Mutating a nanobody against a biotin carboxyl carrier protein

The target was the biotin carboxyl carrier protein of acetyl-CoA carboxylase from Lentilactobacillus.

Target sequence: MNIETVRELAKILKENQLSELTYQSGNDRLKLKRALTQPAAPSSPAAPEPAVSDEQNTINATTIGTFYSSKSPDDPPFVSIGDHIEIGDTIGIIEAMKVMNEIKADKAGTVTQILATDGQGVEFDEPLIQLA

Starting nanobody, numbered sequentially rather than by an antibody scheme: QVQLVETGGGLVQAGGSLRLSCVASGGALSDYNVGWFRQAPGKERDFVAGISWSGKYTYYQDSVKGRFTISRDNAKNTVYLQMNSLKPEDTAVYYCKAADGYDFLTDSPYGVWGRGTLVTVSS

Computed backbone of the complex, before any changes:
């Protein structure tokens, strides 16, 4: 067995991403191993973990539309900063396609911030209320 | 049951002024939020201006801000739309609507509509 044959076998091992190759011809037996480094997955550099906790703890718009914080302009808001809310509580209204849709809390918590303003256009999944 | 009648429509030259009135009968308009809407030929009915029942909150379409003023006189059971600096694109049938909640800002079927009054602005 000559060195050219060994090189060809090593090339096959590498090109096929094998961790081990065994060759036997007559009295010759050859075993080639390589450590597979797992190809560095393209580590995207960790996408910056976006700001974490406070935005994840929000009640979001369920549809695109126009947000209102109260039942009527002269009425008090459904929720205010410092209020405790439970799942299923109405926190606002979105007008979409000329229909008023109540937005219900999908989380419980204490309101720390009201992120949307009356008459504001909101997009699907836009944060409306921040909880603690 | 409240009923609404619009008055004050007519023909006016561009740059002129009109005041529309929405007069209620059969009920107190003071219990309702009121919106003005307009429909040009071949167009959908669009919001123009709105006023809450207390009168504290007013709303205007961007194209009419600074030119139109909504007001109410609950003692006269009437809501007004003062229209100044009128343009040909303001030509439409104008409707008032009395509704609860925020429905006074949309052309939804909820609430009570007037019959409309025609405003024509000539150049």
């Amino acid at each position: 067995m000559n060195i050219e044959t060994v090189r060809e076998l090593a090339k096959i091992l590498k090109e096929n991403q094998l961790s081990e190759l065994t060759y036997q011809s007559g009295n010759d037996r050859l075993k080639l191993k390589r450590a597979l480094t797992q190809p560095a997955a393209p580590s995207s550099p960790a996408a910056p973990e976006p700001a974490v906790s406070d935005e994840q703890n929000t009640i979001n718009a369920t549809t695109i539309g126009t947000f209102y914080s109260s039942k009527s302009p002269d009425d008090p808001p459904f929720v205010s900063i410092g209020d405790h809310i439970e799942i299923g509580d109405t926190i606002g209204i979105i007008e979409a396609m000329k229909v008023m849709n109540e937005i219900k809390a999908d989380k419980a918590g204490t309101v720390t911030q009201i992120l949307a303003t009356d008459g504001q256009g909101v997009e699907f999944d836009e944060p409306l209320i921040q909880l603690a | 049951q409240v009923q609404l009648v619009e008055t004050g429509g007519g023909l006016v030259q561009a740059g002129g002024s009109l005041r529309l009135s929405c007069v209620a009968s059969g009920g107190a308009l003071s219990d309702y939020n009121v919106g003005w809407f307009r429909q040009a030929p071949g167009k959908e009915r669009d919001f123009v201006a709105g006023i809450s029942w207390s009168g504290k909150y007013t709303y205007y379409q961007d194209s009419v801000k600074g030119r139109f003023t909504i007001s109410r006189d609950n003692a006269k059971n009437t809501v007004y739309l003062q229209m100044n600096s009128l343009k040909p694109e303001d030509t439409a049938v104008y409707y008032c609507k009395a509704a609860d909640g925020y429905d006074f800002l949309t052309d939804s079927p909820y609430g009570v509509w007037g019959r409309g009054t025609l405003v024509t602005v000539s150049s």

All structures and binding outcomes here were predicted by computer, and none was measured.

The first variant carried Tyr102Trp, in the binder's CDR3 loop. The tyrosine lay against the target's Tyr68, Lys71, Ser72, Pro73 and Met100 and hydrogen-bonded to its Ser70. With this mutation, the complex was predicted to be far less stable than with the starting design. No reliable binding pose emerged, so there were no new contacts to inspect. The larger ring may have been hard to accommodate with the rest of the loop unchanged.

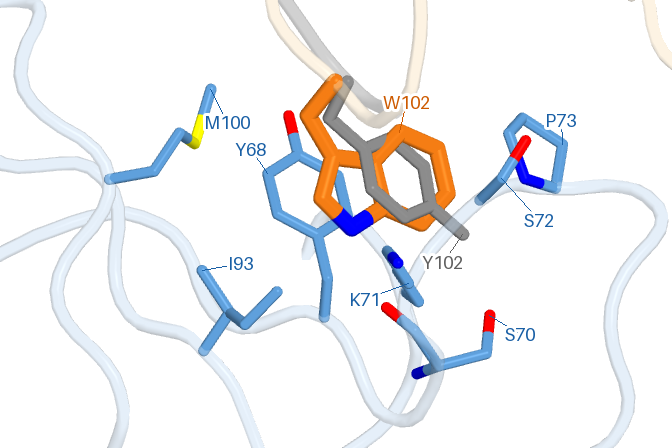
Tyr102Trp overlaid on the earlier pose, with the old side chain gray, the new one orange and target residues, including Tyr68, Ser70, Pro73 and Met100, blue. Each close-up shows one of several predicted models, with close polar atoms joined by dashes; a bond that most other predictions lack is treated as absent in the text.

Trp53Ser changed a CDR2 residue that rested on the target's Asp74 and hydrogen-bonded to it, including through the backbone. The prediction placed this variant above the starting design, making it the best design so far. Serine kept the hydrogen bonding without the packing, and the binder's Tyr59 eased away from target Pro73. A small hydroxyl probably suited the charged aspartate better than a bulky ring did.

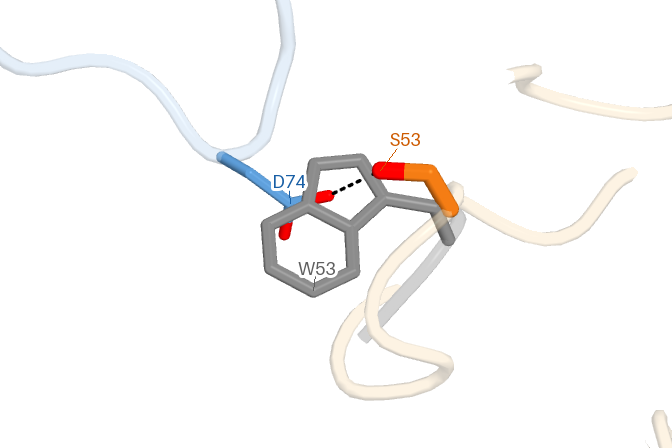
Trp53Ser beside the target's Asp74.

With Ser53 carried forward, Ser52Thr added a methyl group to a binder residue that touched target Pro73 and hydrogen-bonded to Asp74. The predicted effect on binding was strongly detrimental. Threonine kept those contacts and also pressed against Asp74, but the binder's Ser53 lost its backbone hydrogen bond to that aspartate. The branched side chain may have crowded a closely fitted turn.

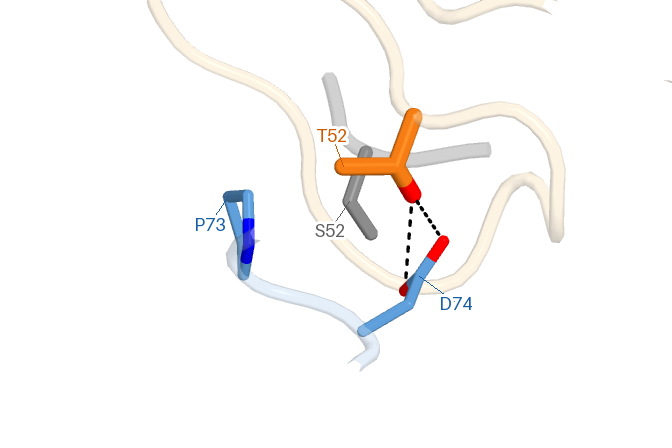
Ser52Thr with the target's Pro73 and Asp74.

Asp103Leu replaced a CDR3 aspartate that only grazed the target's Lys98 and Met100. Compared with the best design so far, it produced much looser predicted binding. Leucine settled against Met100, and the binder's Tyr59 returned to target Pro73. These added contacts did not explain the loss, though the aspartate may have helped shape the loop or offered a useful charge near Lys98.

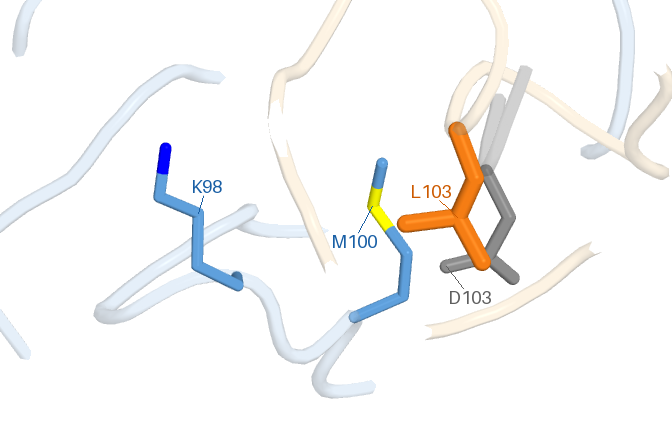
Asp103Leu with the target's Lys98 and Met100.

Ser54Asn altered another CDR2 serine, one that held target Asp74 through backbone and side-chain hydrogen bonds. The mutation pushed predicted binding downward. Asparagine kept both kinds of bond and leaned on Asp74, while the binder's Tyr57 lost its contact there. The longer side chain seemed to gain its place at a neighbor's expense.

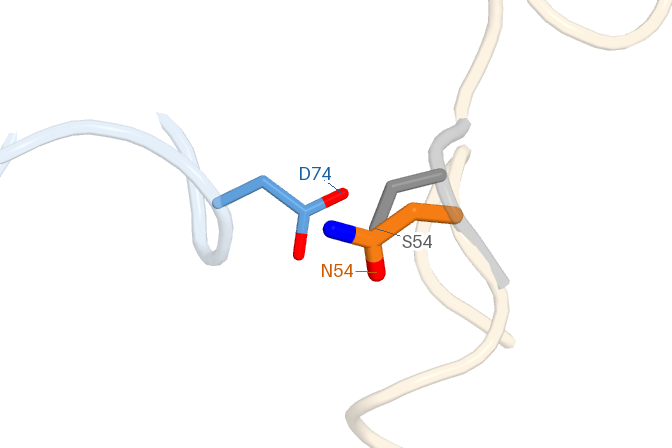
Ser54Asn next to the target's Asp74.

Ser54Tyr put an aromatic ring in place of that same hydrogen-bonding serine. The computed verdict was that binding worsened greatly. Tyrosine lay against target Asp74 and kept the backbone bond, but the side-chain bond vanished, and renewed contact between binder Tyr59 and target Pro73 did not compensate. Together, the two substitutions suggested that position 54 needed a short hydrogen-bond donor.

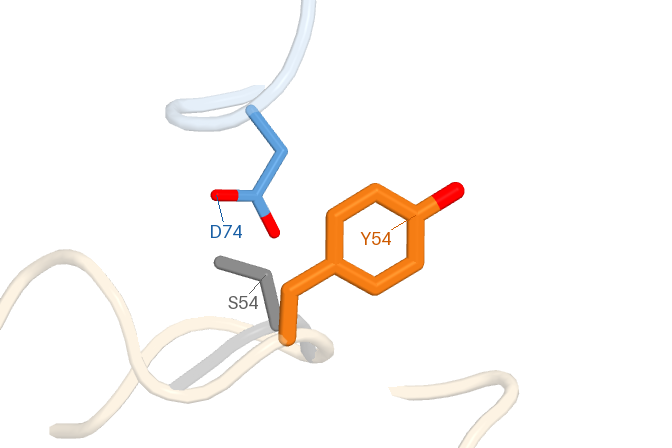
Ser54Tyr next to the target's Asp74.

Asp107Met changed a CDR3 residue that sat against the target's Lys98 and formed a salt bridge with it. Once the binder had methionine there, the modelled complex was less stable. The new side chain still touched the lysine, but an uncharged residue cannot make a salt bridge, and that was the likely cost.

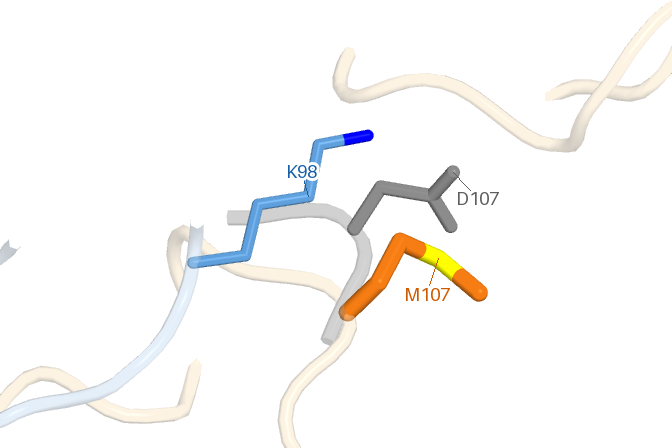
Asp107Met beside the target's Lys98.

Asp103Ser put a small polar residue where the binder's aspartate brushed target Lys98 and Met100. The prediction ranked it far below the best design so far. Serine made only a glancing contact with Met100. Since leucine had also fared badly, the aspartate apparently contributed something that its sparse contacts did not reveal.

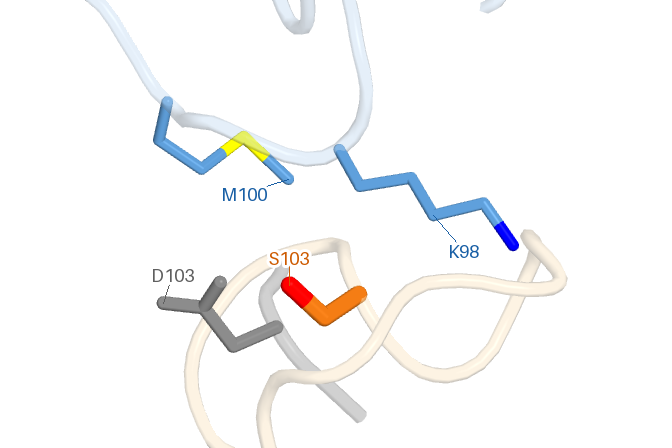
Asp103Ser with the target's Lys98 and Met100.

Gly101Val gave a side chain to a CDR3 position that skimmed the target's Lys71, Ser72 and Pro73. Its effect on computed binding was highly unfavorable. Valine met Lys71, the binder's Tyr102 gained a backbone-to-backbone hydrogen bond with that lysine, and binder Tyr59 touched Pro73 again. However, the hydrogen bonds from binder Asn33 to target Ser72 and from binder Tyr102 to target Ser70 were lost. Glycine probably allowed a close approach or backbone shape that valine could not match.

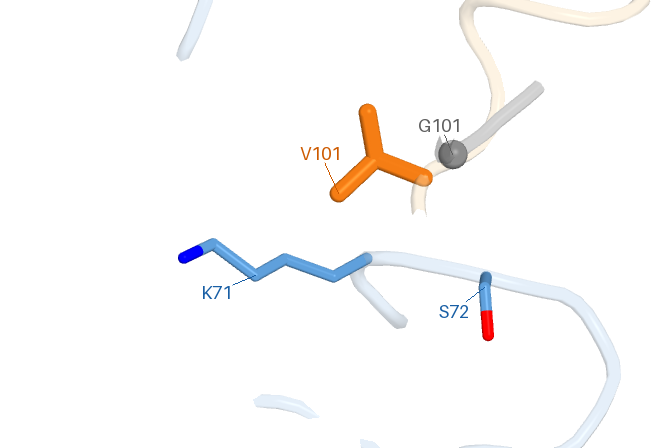
Gly101Val near the target's Lys71 and Ser72.

The next variant combined Tyr102Trp and Asp103Tyr. The binder's original Tyr102 covered the target patch around Tyr68, Pro73 and Met100 and bonded to Ser70, while its Asp103 scarcely reached target Lys98 and Met100. The pair produced tighter predicted binding, and both mutations joined Ser53 in the best design so far.

Trp102 contacted the target's Tyr68, Ser72, Pro73, Met100 and Asp118 and hydrogen-bonded to the backbone of Ser70. Tyr103 lay against target Val99 and Met100 and bonded to the latter's backbone. Elsewhere, binder Leu105 settled onto target Tyr68, and binder Asn33 lost its bond to target Ser72. Tryptophan had fared very poorly in the first variant, so its value seemed to depend on context, plausibly on Tyr103 anchoring the loop beside it.

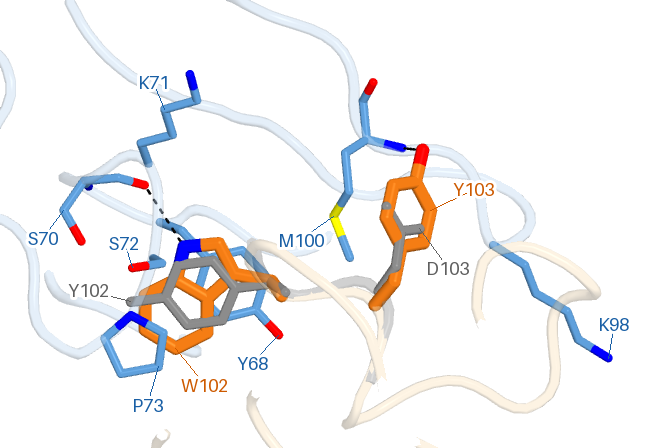
Tyr102Trp and Asp103Tyr among target residues including Tyr68, Ser70, Pro73, Lys98 and Met100.

On this new background, Leu105Tyr changed the CDR3 residue resting on the target's Tyr68. It moved predicted binding downward. The new tyrosine touched the same target residue, so the contacts offered no clear explanation. A compact aliphatic side chain may simply have fitted better.

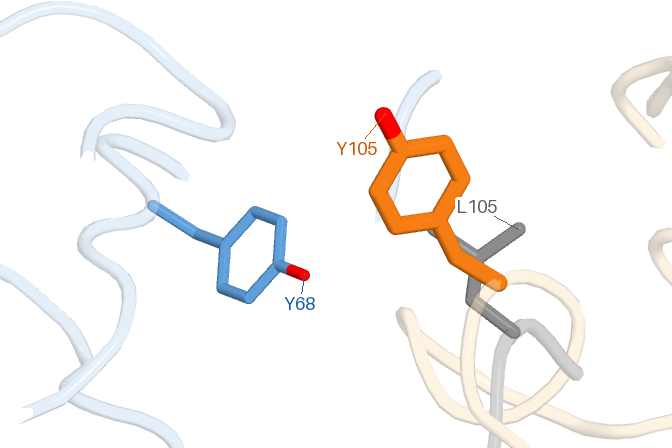
Leu105Tyr beside the target's Tyr68.

Phe104Tyr added a hydroxyl to the CDR3 ring that lay against target Pro73. The verdict from the prediction was much worse binding, and the binder could not be placed with confidence. One possibility was that the hydroxyl entered a snug, nonpolar spot with neither room nor a hydrogen-bond partner.

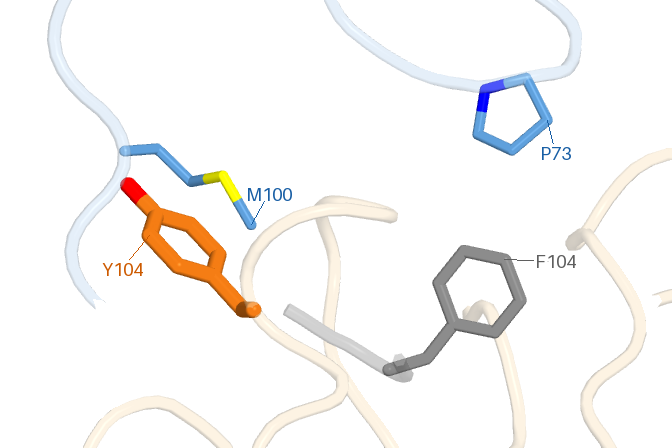
Phe104Tyr overlaid on the earlier pose, with the target's Pro73 and Met100.

Ser52Arg and Phe104Lys came together in the following variant. Both original binder residues touched target Pro73, and the serine also bonded to Asp74. With these mutations, the complex was expected to be far less stable, and no dependable pose was found. Arginine might have crowded CDR2, and lysine removed an aromatic partner for the proline, but their effects could not be separated.

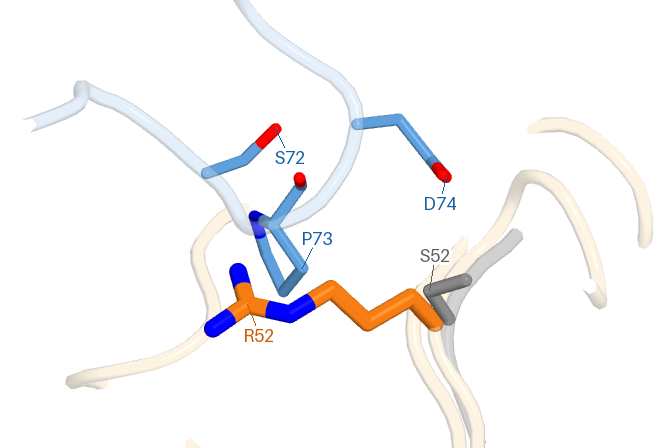
Ser52Arg overlaid on the earlier pose, with the target's Ser72, Pro73 and Asp74.

Thr106Asn replaced a CDR3 threonine that rested against the target's Glu95. The prediction put it above the best design so far, and it was carried forward. Asparagine kept that contact, added a hydrogen bond to Glu95, and reached target Lys98, touching it and bonding to its backbone. An amide can both donate and accept hydrogen bonds, which probably helped it link these two polar sites.

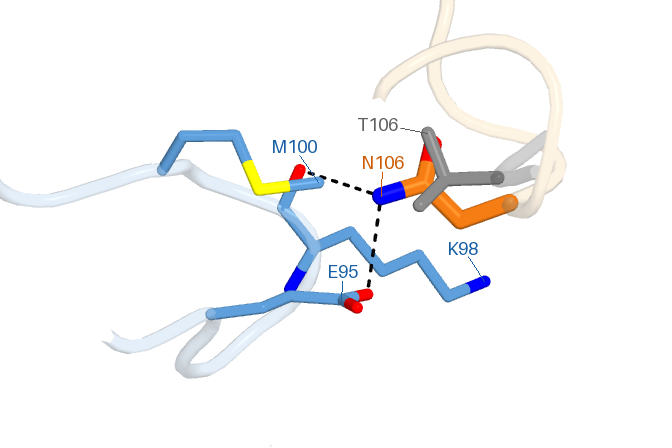
Thr106Asn with the target's Glu95, Lys98 and Met100.

Tyr103Ser and Tyr110Asp replaced two CDR3 tyrosines at once. The first lay on target Val99 and Met100 and bonded to the Met100 backbone, while the second only brushed Lys98 and Val99. Their combined effect on predicted binding was detrimental. Ser103 hardly reached Met100, Asp110 had no consistent target contact, and binder Leu105 came off target Tyr68. Losing the ring at 103 was a plausible cause, although this variant did not isolate it.

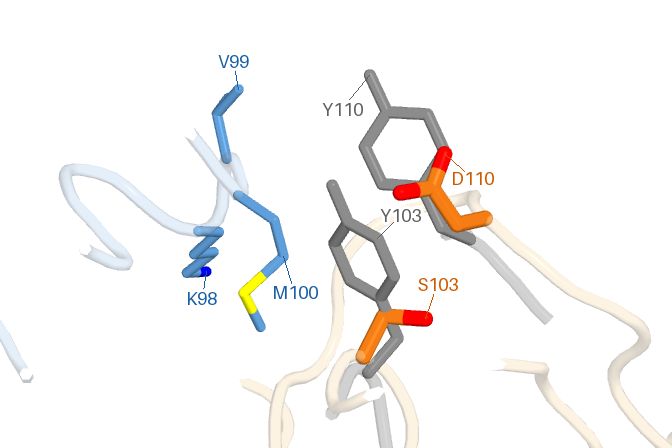
Tyr103Ser and Tyr110Asp with the target's Lys98, Val99 and Met100.

Phe104Asn exchanged the binder's phenyl ring on target Pro73 for a small amide. Relative to the best design so far, it gave far looser modelled binding, with no trustworthy pose. Every variant with a more polar residue at 104 had now behaved this way, suggesting that the proline was best met by a plain hydrophobic ring.

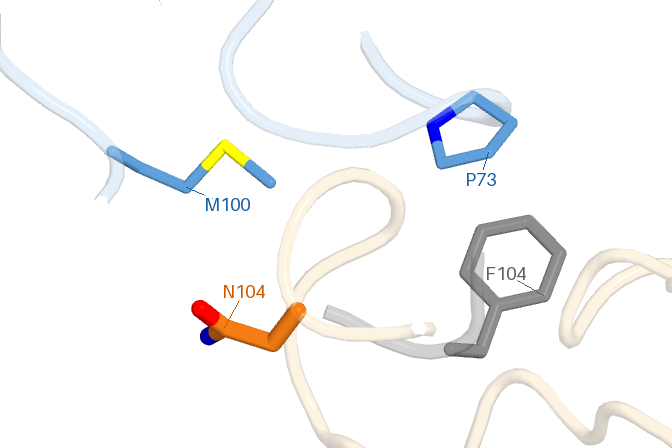
Phe104Asn overlaid on the earlier pose, with the target's Pro73 and Met100.

Tyr59Phe was paired with Trp102Met. The binder's Tyr59 made only faint contact with target Pro73, whereas its Trp102 spanned the patch around Tyr68 and bonded to the Ser70 backbone. The pair drove predicted binding sharply downward. Phe59 packed against Pro73 and Met102 covered much of the old patch, but the Ser70 bond disappeared, the pose shifted, and binder Asn106 no longer packed against target Glu95. Flexible methionine may have located the loop less firmly than a ring, though Phe59 could have contributed too.

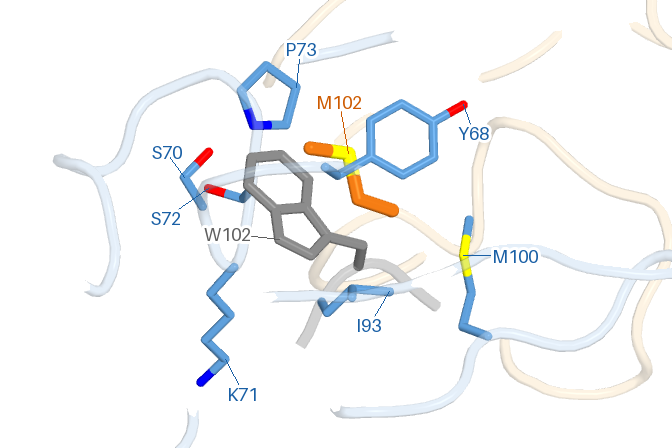
Trp102Met among target residues including Tyr68, Ser70, Lys71, Pro73 and Met100.

Tyr103Gly removed the binder side chain that lay along target Val99 and Met100 and bonded to the Met100 backbone. By the computed verdict, binding worsened greatly. Glycine only grazed Met100, and packing was lost between binder Trp102 and target Met100, binder Leu105 and target Tyr68, and binder Asn106 and target Glu95. A new contact from binder Ser108 to target Lys98 did not make up for this. Tyr103 therefore appeared to support the surrounding loop as well as making contacts of its own.

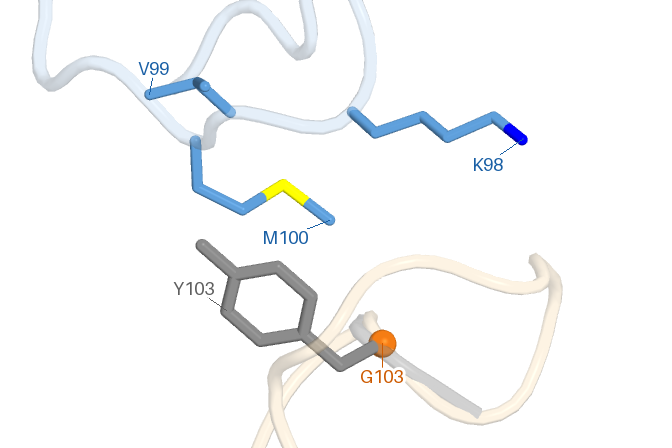
Tyr103Gly with the target's Lys98, Val99 and Met100.

The best design overall carried Trp53Ser, Tyr102Trp, Asp103Tyr and Thr106Asn. It was predicted to bind far better than the starting nanobody, and its interface was modelled with confidence.

Final sequence: QVQLVETGGGLVQAGGSLRLSCVASGGALSDYNVGWFRQAPGKERDFVAGISSSGKYTYYQDSVKGRFTISRDNAKNTVYLQMNSLKPEDTAVYYCKAADGWYFLNDSPYGVWGRGTLVTVSS

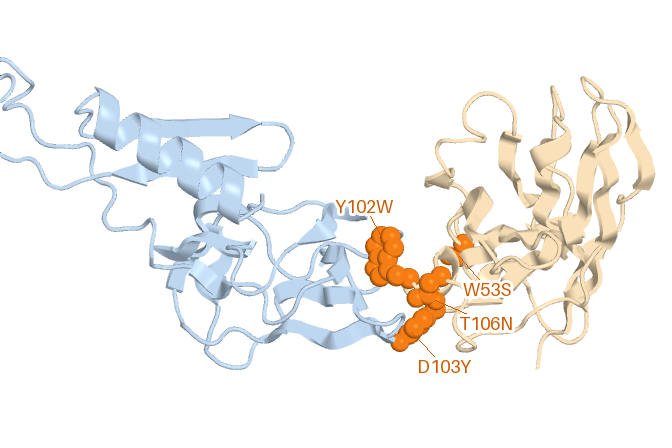
The whole final complex, with the target pale blue, the binder pale orange and the side chains that differ from the start shown as orange spheres.

Against this target, the predictions favored small hydrogen-bonding residues around Asp74, supplied by the binder's Ser52, Ser53 and Ser54, with Tyr57 alongside. Over the target's Tyr68, Pro73, Val99 and Met100, they favored a largely aromatic CDR3 surface: Trp102 and Tyr103 together, each bonding to the target backbone, followed by nonpolar Phe104 and Leu105. At the target's Glu95 and Lys98, they preferred an amide at binder position 106 and a negative charge at 107.

The changes to avoid in the binder, according to the same predictions, were added bulk at positions 52 to 54 or at Gly101, more polar residues at 104, tyrosine at 105, loss of the charge at 107, and separating Trp102 from Tyr103. Extra contact alone was a poor guide, and the favored designs combined a close fit with well-placed hydrogen bonds.